The target is the ribonuclease E inhibitor RraB from Sphingomonadaceae.

Target sequence: MVGAAVIDAVADVEIRWQSHVVTLFDENAEVLRGMRDRGVDLDVERTVDFSHIFPTERDAHNFIQACSKAGFAAVKTTVADMDDFDVTVSKAMTPSCVQISETEDLLGKLASRHNGRADGWGFWSN

Starting nanobody, numbered sequentially along the chain: EVQLVESGGGVVQPGGSLRLSCVASRITISGHYMAWYRQTPGNQRDWLATIFDDGSTNYADSVKGRFTVSRDNAKNTVYLQMNSLRPEDTALYYCRDTDNDYWGQGTLVTVSS

Structure prediction before any mutation:
Amino acid sequence: MVGAAVIDAVADVEIRWQSHVVTLFDENAEVLRGMRDRGVDLDVERTVDFSHIFPTERDAHNFIQACSKAGFAAVKTTVADMDDFDVTVSKAMTPSCVQISETEDLLGKLASRHNGRADGWGFWSN
Amino acid sequence: EVQLVESGGGVVQPGGSLRLSCVASRITISGHYMAWYRQTPGNQRDWLATIFDDGSTNYADSVKGRFTVSRDNAKNTVYLQMNSLRPEDTALYYCRDTDNDYWGQGTLVTVSS
């Protein structure tokens, strides 16, 4: 990290860590608030789908295996017109901001170990 | 030869508590994902809990709120604190290093009056 284009490593790590945690939770809270405002019942159990993208089929396969060992159900999905490999992890929960954010964080960390990244979450409202 | 050795199992009354330990030798578990499973006769091993390298956890619904997994990397050990035990918790409990797919031999927990 250098100059005005890059924040120094020590200060950047502390700021990004605190900002990342607050931003992640606040973003999901805003999404859920919007769902509630549109009349979605957030007090019932839903199957929540968490999406992840990988650059290779091997990475996606390795992520699926790691998910199984960590207690998650994962299914590879086909993405038309793209070279990316998608894996959806589904979990039944009452979709609270805490449960969504904790699950998203855990799966995102797992995906990062396999060169992947989180790509959003959702569920069917009806 | 890598070994995971579970201990702390025994006989306890319903509502009781037990703390299981899993000590690893010839492998350092710091940075690994570690898990607890249990098995009843004639059934597959059931996943119970995973503890990630950073201390984050994931629990099966059947034990969430009653069981707590923890780690002490300095002692190369993973723990399972089991509270509010029920007869259906009677099983052989296994520790697993999910990164290297090593299993312990198991420790028996019996919940009975």

All structures and effects described here come from computation, and none from experiment.

## Mutant 1: Y33V

Once Y33V is made in CDR1, the predicted interaction with the target is strengthened. The tyrosine lies against L110 and R113 on a target helix and hydrogen-bonds to R113, whereas valine only grazes R113. Binder D53 gains a salt bridge to that arginine, so removing the ring may make room for the charge pair. This mutant becomes the current lead.

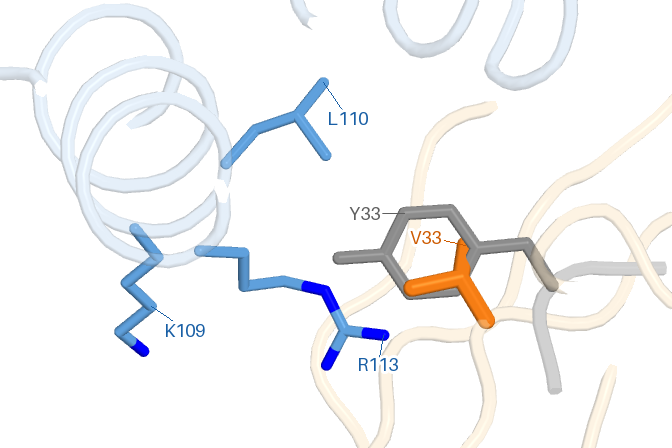
Y33V near target K109, L110 and R113, with the old side chain gray, the new one orange and target residues blue. These views use one predicted model apiece and draw its polar contacts as dashes; the description keeps to bonds found in a majority of the models.

## Mutant 2: V33S and G55S

Predicted binding, given V33S in CDR1 and G55S in CDR2, drops sharply, and no reliable complex emerges. In the current lead, V33 has little contact with the target and G55 no consistent contact, so the contacts do not explain the loss. Both replacements are discarded.

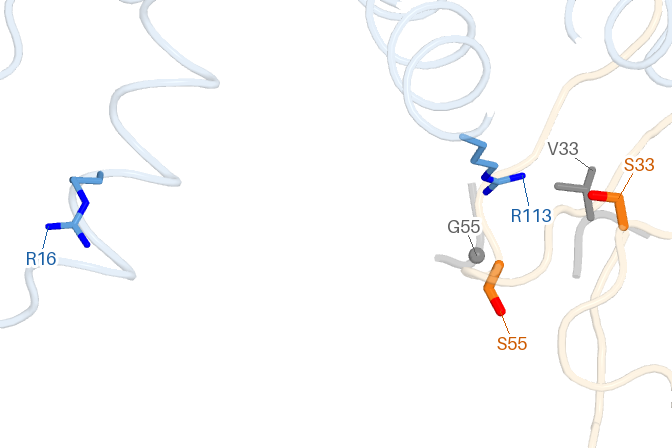
V33S and G55S, with target R16 and R113.

## Mutant 3: D54I and D99N

When it comes to D54I in CDR2 with D99N in CDR3, modelled binding gets much worse. The aspartates form salt bridges with target K109 and R113, respectively. Neutralizing both leaves the nanobody without a dependable placement, though the pair cannot show which charge matters more.

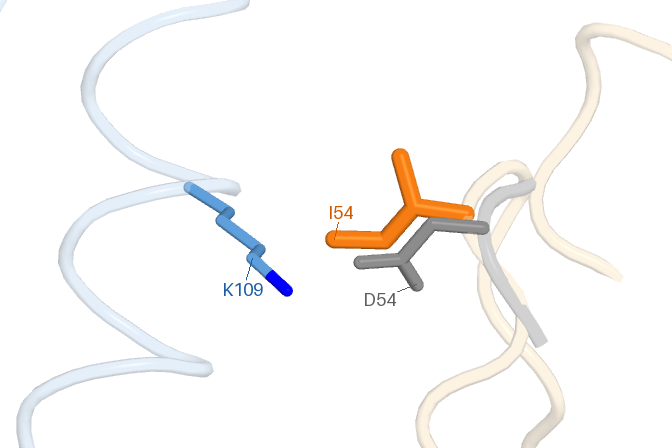
D54I overlaid on the earlier pose, beside target K109.

## Mutant 4: V33A and D53R

V33A with D53R versus the current lead: a large predicted advantage to the lead. The mutant has no convincing docked position. Arginine at CDR2 position 53 would replace a salt bridge to target R113 with repulsion, a plausible cause, although the smaller side chain at 33 may contribute.

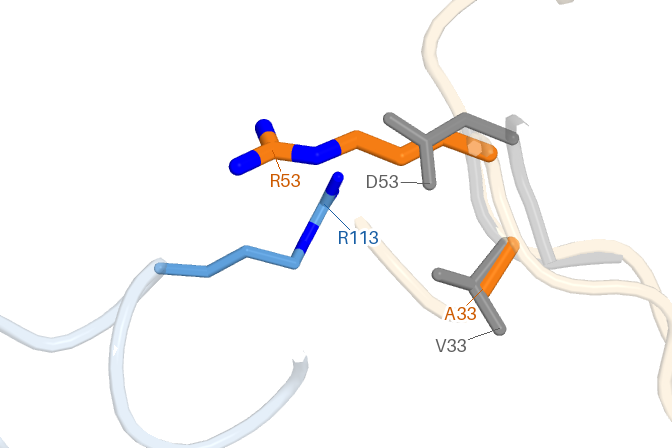
D53R and V33A overlaid on the earlier pose, near target R113.

## Mutant 5: T98S

Computed binding after T98S in CDR3 is far weaker, with no trustworthy binding mode. T98 rests against target K69 and hydrogen-bonds to it through the binder backbone. Serine lacks only a methyl group, which may support packing or loop shape in this arrangement.

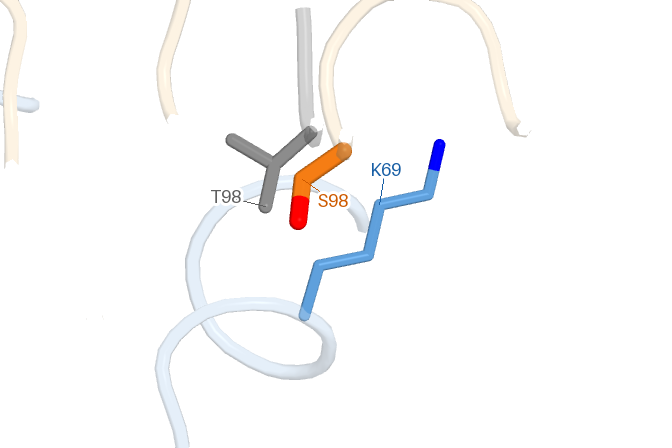
T98S beside target K69.

## Mutant 6: T50V and D99G

Once T50V in CDR2 and D99G are made, the predicted interaction is badly undermined, and the complex becomes uncertain. T50 touches target A70 and hydrogen-bonds to its backbone, which the valine side chain cannot do. Glycine removes the bridge from D99 to target R113. Either loss could be responsible.

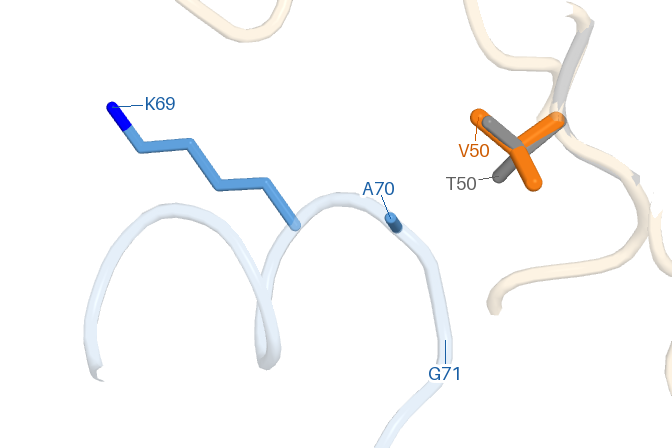
T50V overlaid on the earlier pose, with target K69, A70 and G71.

## Mutant 7: D99N

Modelled binding, given D99N alone, falls steeply, again without a credible placement. Asparagine keeps roughly the shape of aspartate but cannot form its salt bridge with target R113, which points to the charge. This replacement would suffice to account for mutant 3, leaving D54I unjudged.

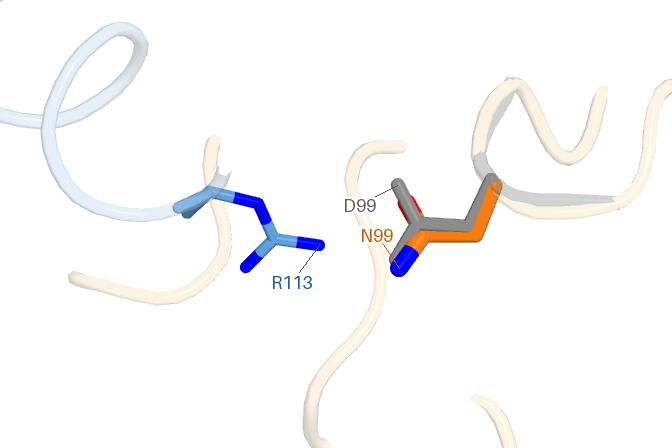
D99N overlaid on the earlier pose, near target R113.

## Mutant 8: T50W and R96L

With T50W and the CDR3 replacement R96L, predicted binding gets far worse, and no clear complex forms. Leucine removes a positive charge close to target K69, seemingly a benefit, but may also lose the arginine's packing there. Tryptophan may be too bulky for the place T50 occupies against target A70. Their effects cannot be separated.

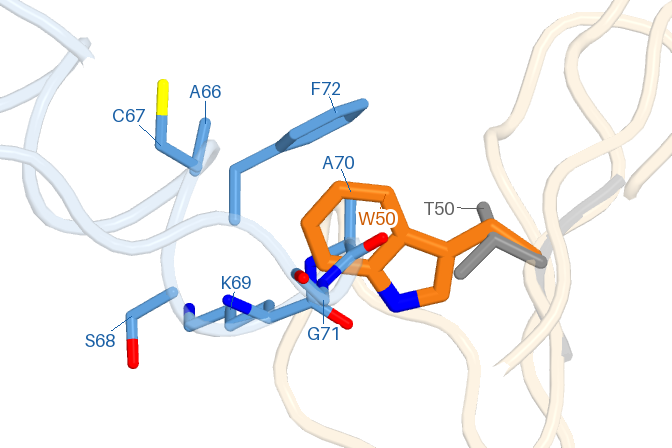
T50W overlaid on the earlier pose, against target A66 through F72.

## Mutant 9: H32K and D53T

H32K with D53T versus the current lead: the computed advantage goes heavily to the lead. H32 in CDR1 just brushes target R113, while D53 forms a salt bridge with it. Adding a positive charge nearby and removing a negative one could both disfavor the site, and the mutant finds no settled position.

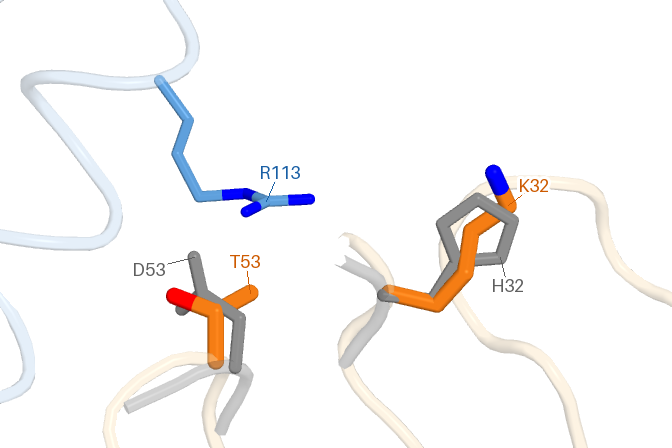
D53T and H32K overlaid on the earlier pose, near target R113.

## Mutant 10: D53S

Predicted binding after D53S is much weaker, with no reliable docking. This isolates position 53: a small hydroxyl side chain does not substitute for the carboxylate paired with target R113. Together with the arginine and threonine mutants, it suggests a need for negative charge here.

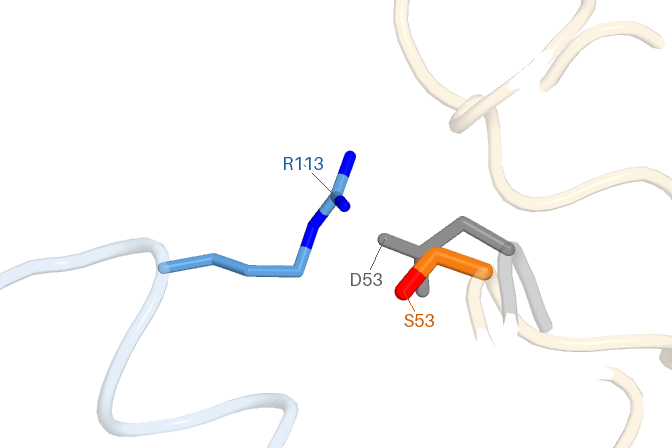
D53S overlaid on the earlier pose, beside target R113.

## Mutant 11: F52L

Once F52L is made in CDR2, the modelled interaction is greatly strengthened. Leucine meets the same target residues as phenylalanine, L106 and L110, but the surroundings adjust. Binder V33 settles against target R113, and binder S56 hydrogen-bonds to target K109. Binder T50 moves its hydrogen bond from the backbone of target A70 to that of K69, while binder Y37 loses its bond there.

A smaller, flexible hydrophobic side chain probably seats the loop better against the helix. This mutant becomes the current lead.

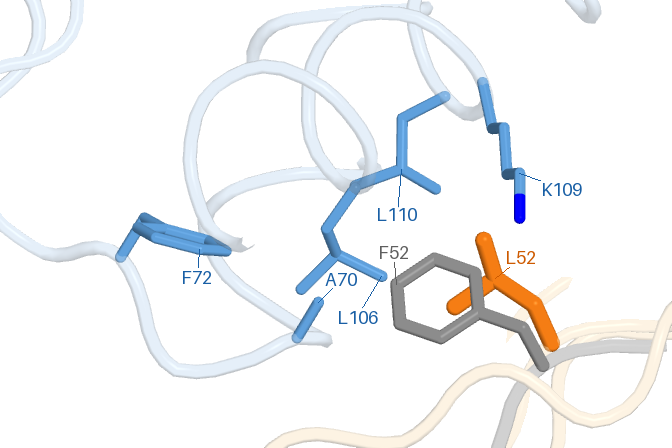
F52L among target A70, F72, L106, K109 and L110.

## Mutant 12: D99N

Predicted binding, given D99N on the new lead, drops markedly. The salt bridge to target R113 disappears, and asparagine only skims target K69. The nanobody shifts, gaining hydrogen bonds from N58 and Y59 to target K91 but losing the packing of V33 on target R113 and framework W47 on target A70. The charge still appears important.

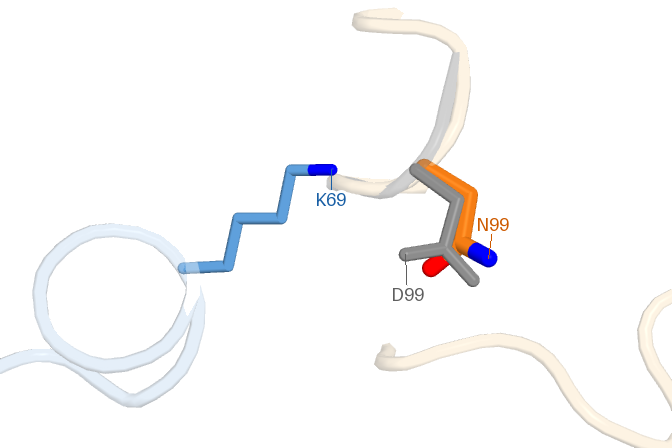
D99N near target K69, with the old binder overlaid on the new pose.

## Mutant 13: D99N and N100D

When D99N is combined with N100D, computed binding gets much worse. The acid moves one step along CDR3, where neither N100 nor D100 makes lasting target contact. The bridge to target R113 is lost, as is one between binder D101 and target K69. Placement of the charge seems to matter more than the loop's net charge.

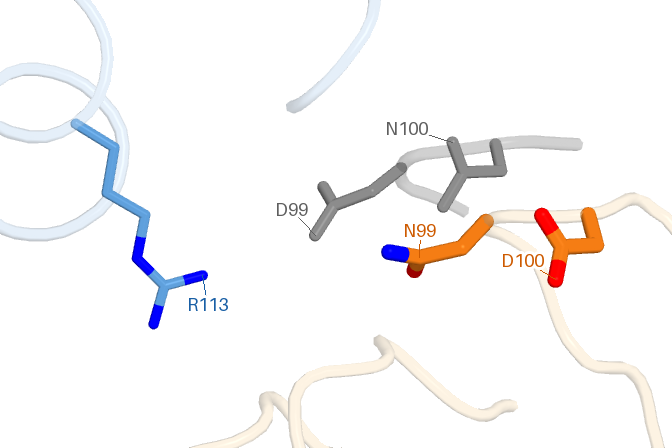
D99N and N100D, with target R113.

## Mutant 14: T98S

T98S versus the current lead: a wide predicted advantage to the lead. Serine still touches target K69, but the backbone hydrogen bond goes and the nanobody repositions. Framework K64 gains a salt bridge to target E102, while framework D61 approaches the like charge of target E45. Binder V33 and D54 lose packing against target R113 and K109, respectively. The methyl group may help hold this lead's orientation.

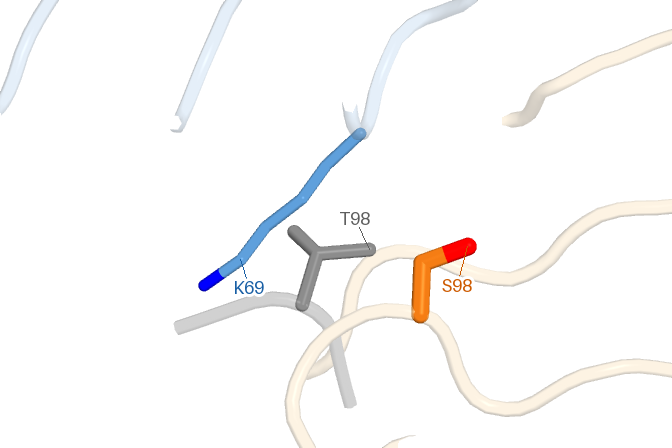
T98S next to target K69.

## Mutant 15: N58D

Modelled binding after N58D in CDR2 is far weaker, and the placement becomes unreliable. N58 touches target L106 and hydrogen-bonds to the backbone of target A70. Aspartate lacks the amide donor and would probably put a charge beside a backbone carbonyl and a hydrophobic surface.

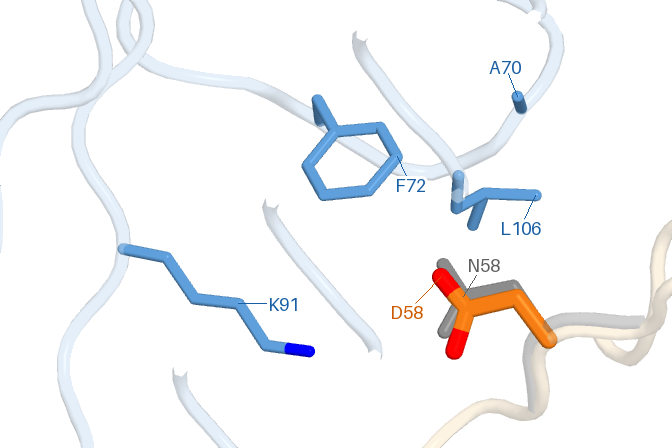
N58D overlaid on the earlier pose, with target A70, F72, K91 and L106.

## Mutant 16: D54W and T57V

Once D54W and T57V are made in CDR2, the predicted interaction is strengthened. Tryptophan gives up the salt bridge to target K109 but spreads across L106, K109, L110 and R113, whose hydrocarbon portions suit a broad ring. Position 57 only grazes target L106, before and after.

The nanobody shifts: L52 reaches target A70, S56 meets L106 and N58 hydrogen-bonds to K91, while V33 loses its packing against target R113. Tryptophan is the likelier contributor, though it is not tested alone. Both replacements enter the current lead.

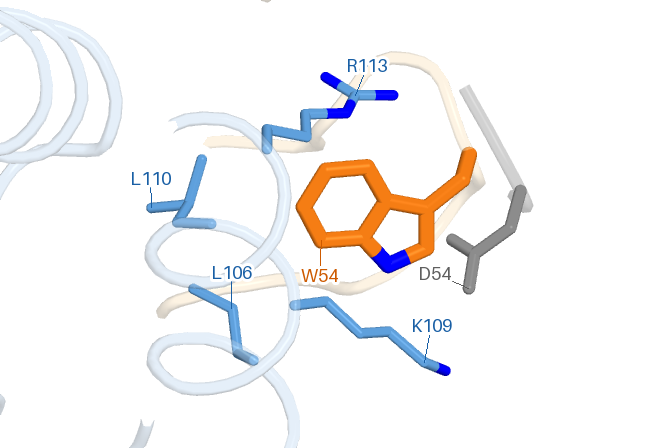
D54W against target L106, K109, L110 and R113.

## Mutant 17: V33D and L52D

Computed binding, given V33D and L52D, plunges, and no dependable complex remains. V33 now lies at the edge of target K69, and L52 sits against target A70 and L106. Burying a carboxylate in that nonpolar patch is probably costly, but the aspartate at 33 may share the blame.

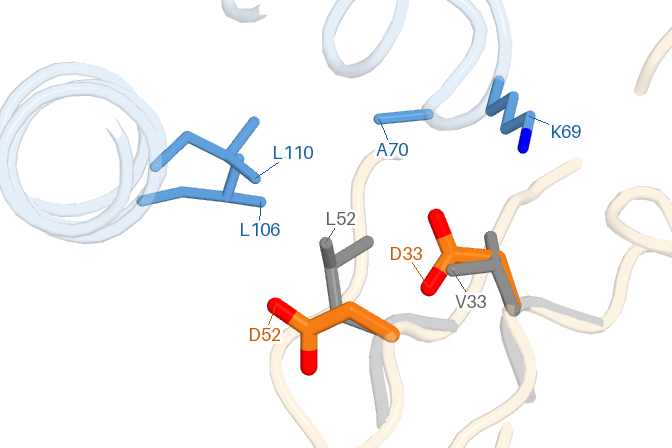
L52D and V33D overlaid on the earlier pose, with target K69, A70, L106 and L110.

## Mutant 18: V33Y and T98S

When it comes to V33Y with T98S, predicted binding gets better. Where valine scarcely reaches target K69, tyrosine lies against both K69 and A70, a different surface from the one it met at the start. Position 98 trades a hydrogen bond to the backbone of target K69 for packing against that residue.

Both residues were disfavored earlier, so the shifted orientation or their pairing may explain the reversal. The two are carried forward.

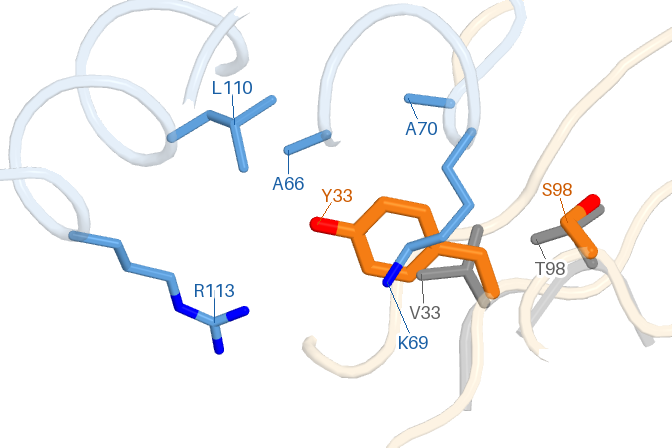
V33Y and T98S, with target A66, K69, A70, L110 and R113.

## Mutant 19: S56T and N58D

S56T with N58D versus the current lead: a large modelled advantage to the lead. Threonine keeps the contact with target L106. Aspartate stays against target F72 and turns a hydrogen bond with K91 into a salt bridge, but loses the bond to the A70 backbone. Binder W47, L52 and W54 also lose packing against target G71, A70 and K109, respectively. As in mutant 15, the amide may be essential, although S56T is not isolated.

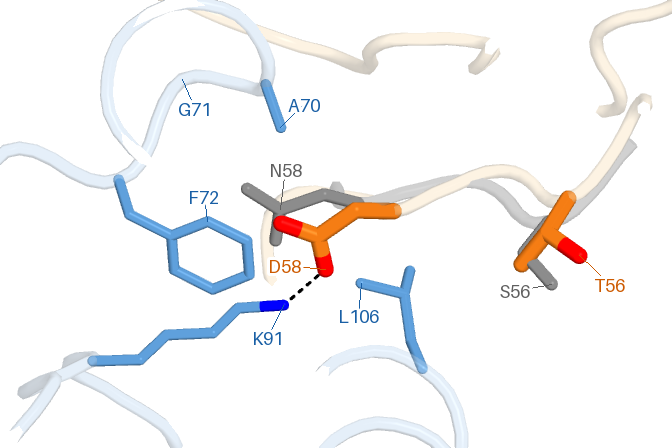
N58D and S56T, with target A70, G71, F72, K91 and L106.

## The final design

Mutant 18 is the best overall, with a confidently modelled interface and far stronger predicted binding than the start. It carries F52L, D54W, T57V and T98S, with tyrosine restored at 33.

Final sequence: EVQLVESGGGVVQPGGSLRLSCVASRITISGHYMAWYRQTPGNQRDWLATILDWGSVNYADSVKGRFTVSRDNAKNTVYLQMNSLRPEDTALYYCRDSDNDYWGQGTLVTVSS

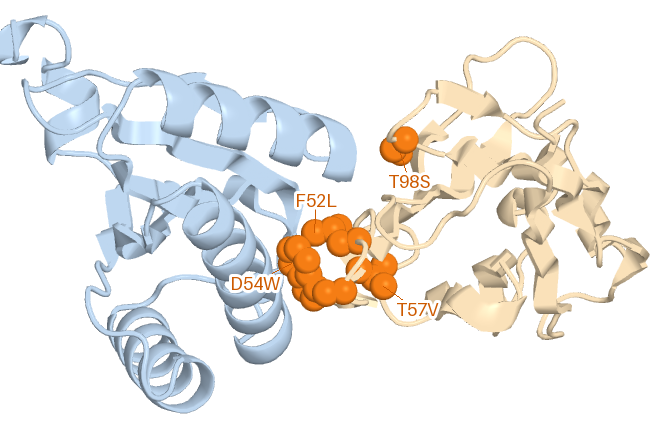
The final complex, with the target pale blue, the binder pale orange and side chains that differ from the start as orange spheres.

## What this target wants

The predictions favor hydrophobic coverage of two target helices, with binder L52 spanning target A70 and L106, and a broad ring at binder 54 across target K109, L110 and R113. They also favor precisely placed acids: binder D53 for target R113, and binder D99, which pairs first with R113 and finally with K69.

Binder N58 supplies an amide for the target A70 backbone, beside the small T50. In the final model, framework W47 meets target G71 and framework K64 pairs with target E102, though neither is varied. Binder positions 33 and 98 depend on context, with tyrosine and serine favored together against target K69 in the final orientation.

The predictions argue against neutralizing binder 53 or 99, moving the latter charge along the loop, or putting an acid at 58. Charge at 52 and bulk at 50 also look unfavorable, though each is tested only alongside another replacement.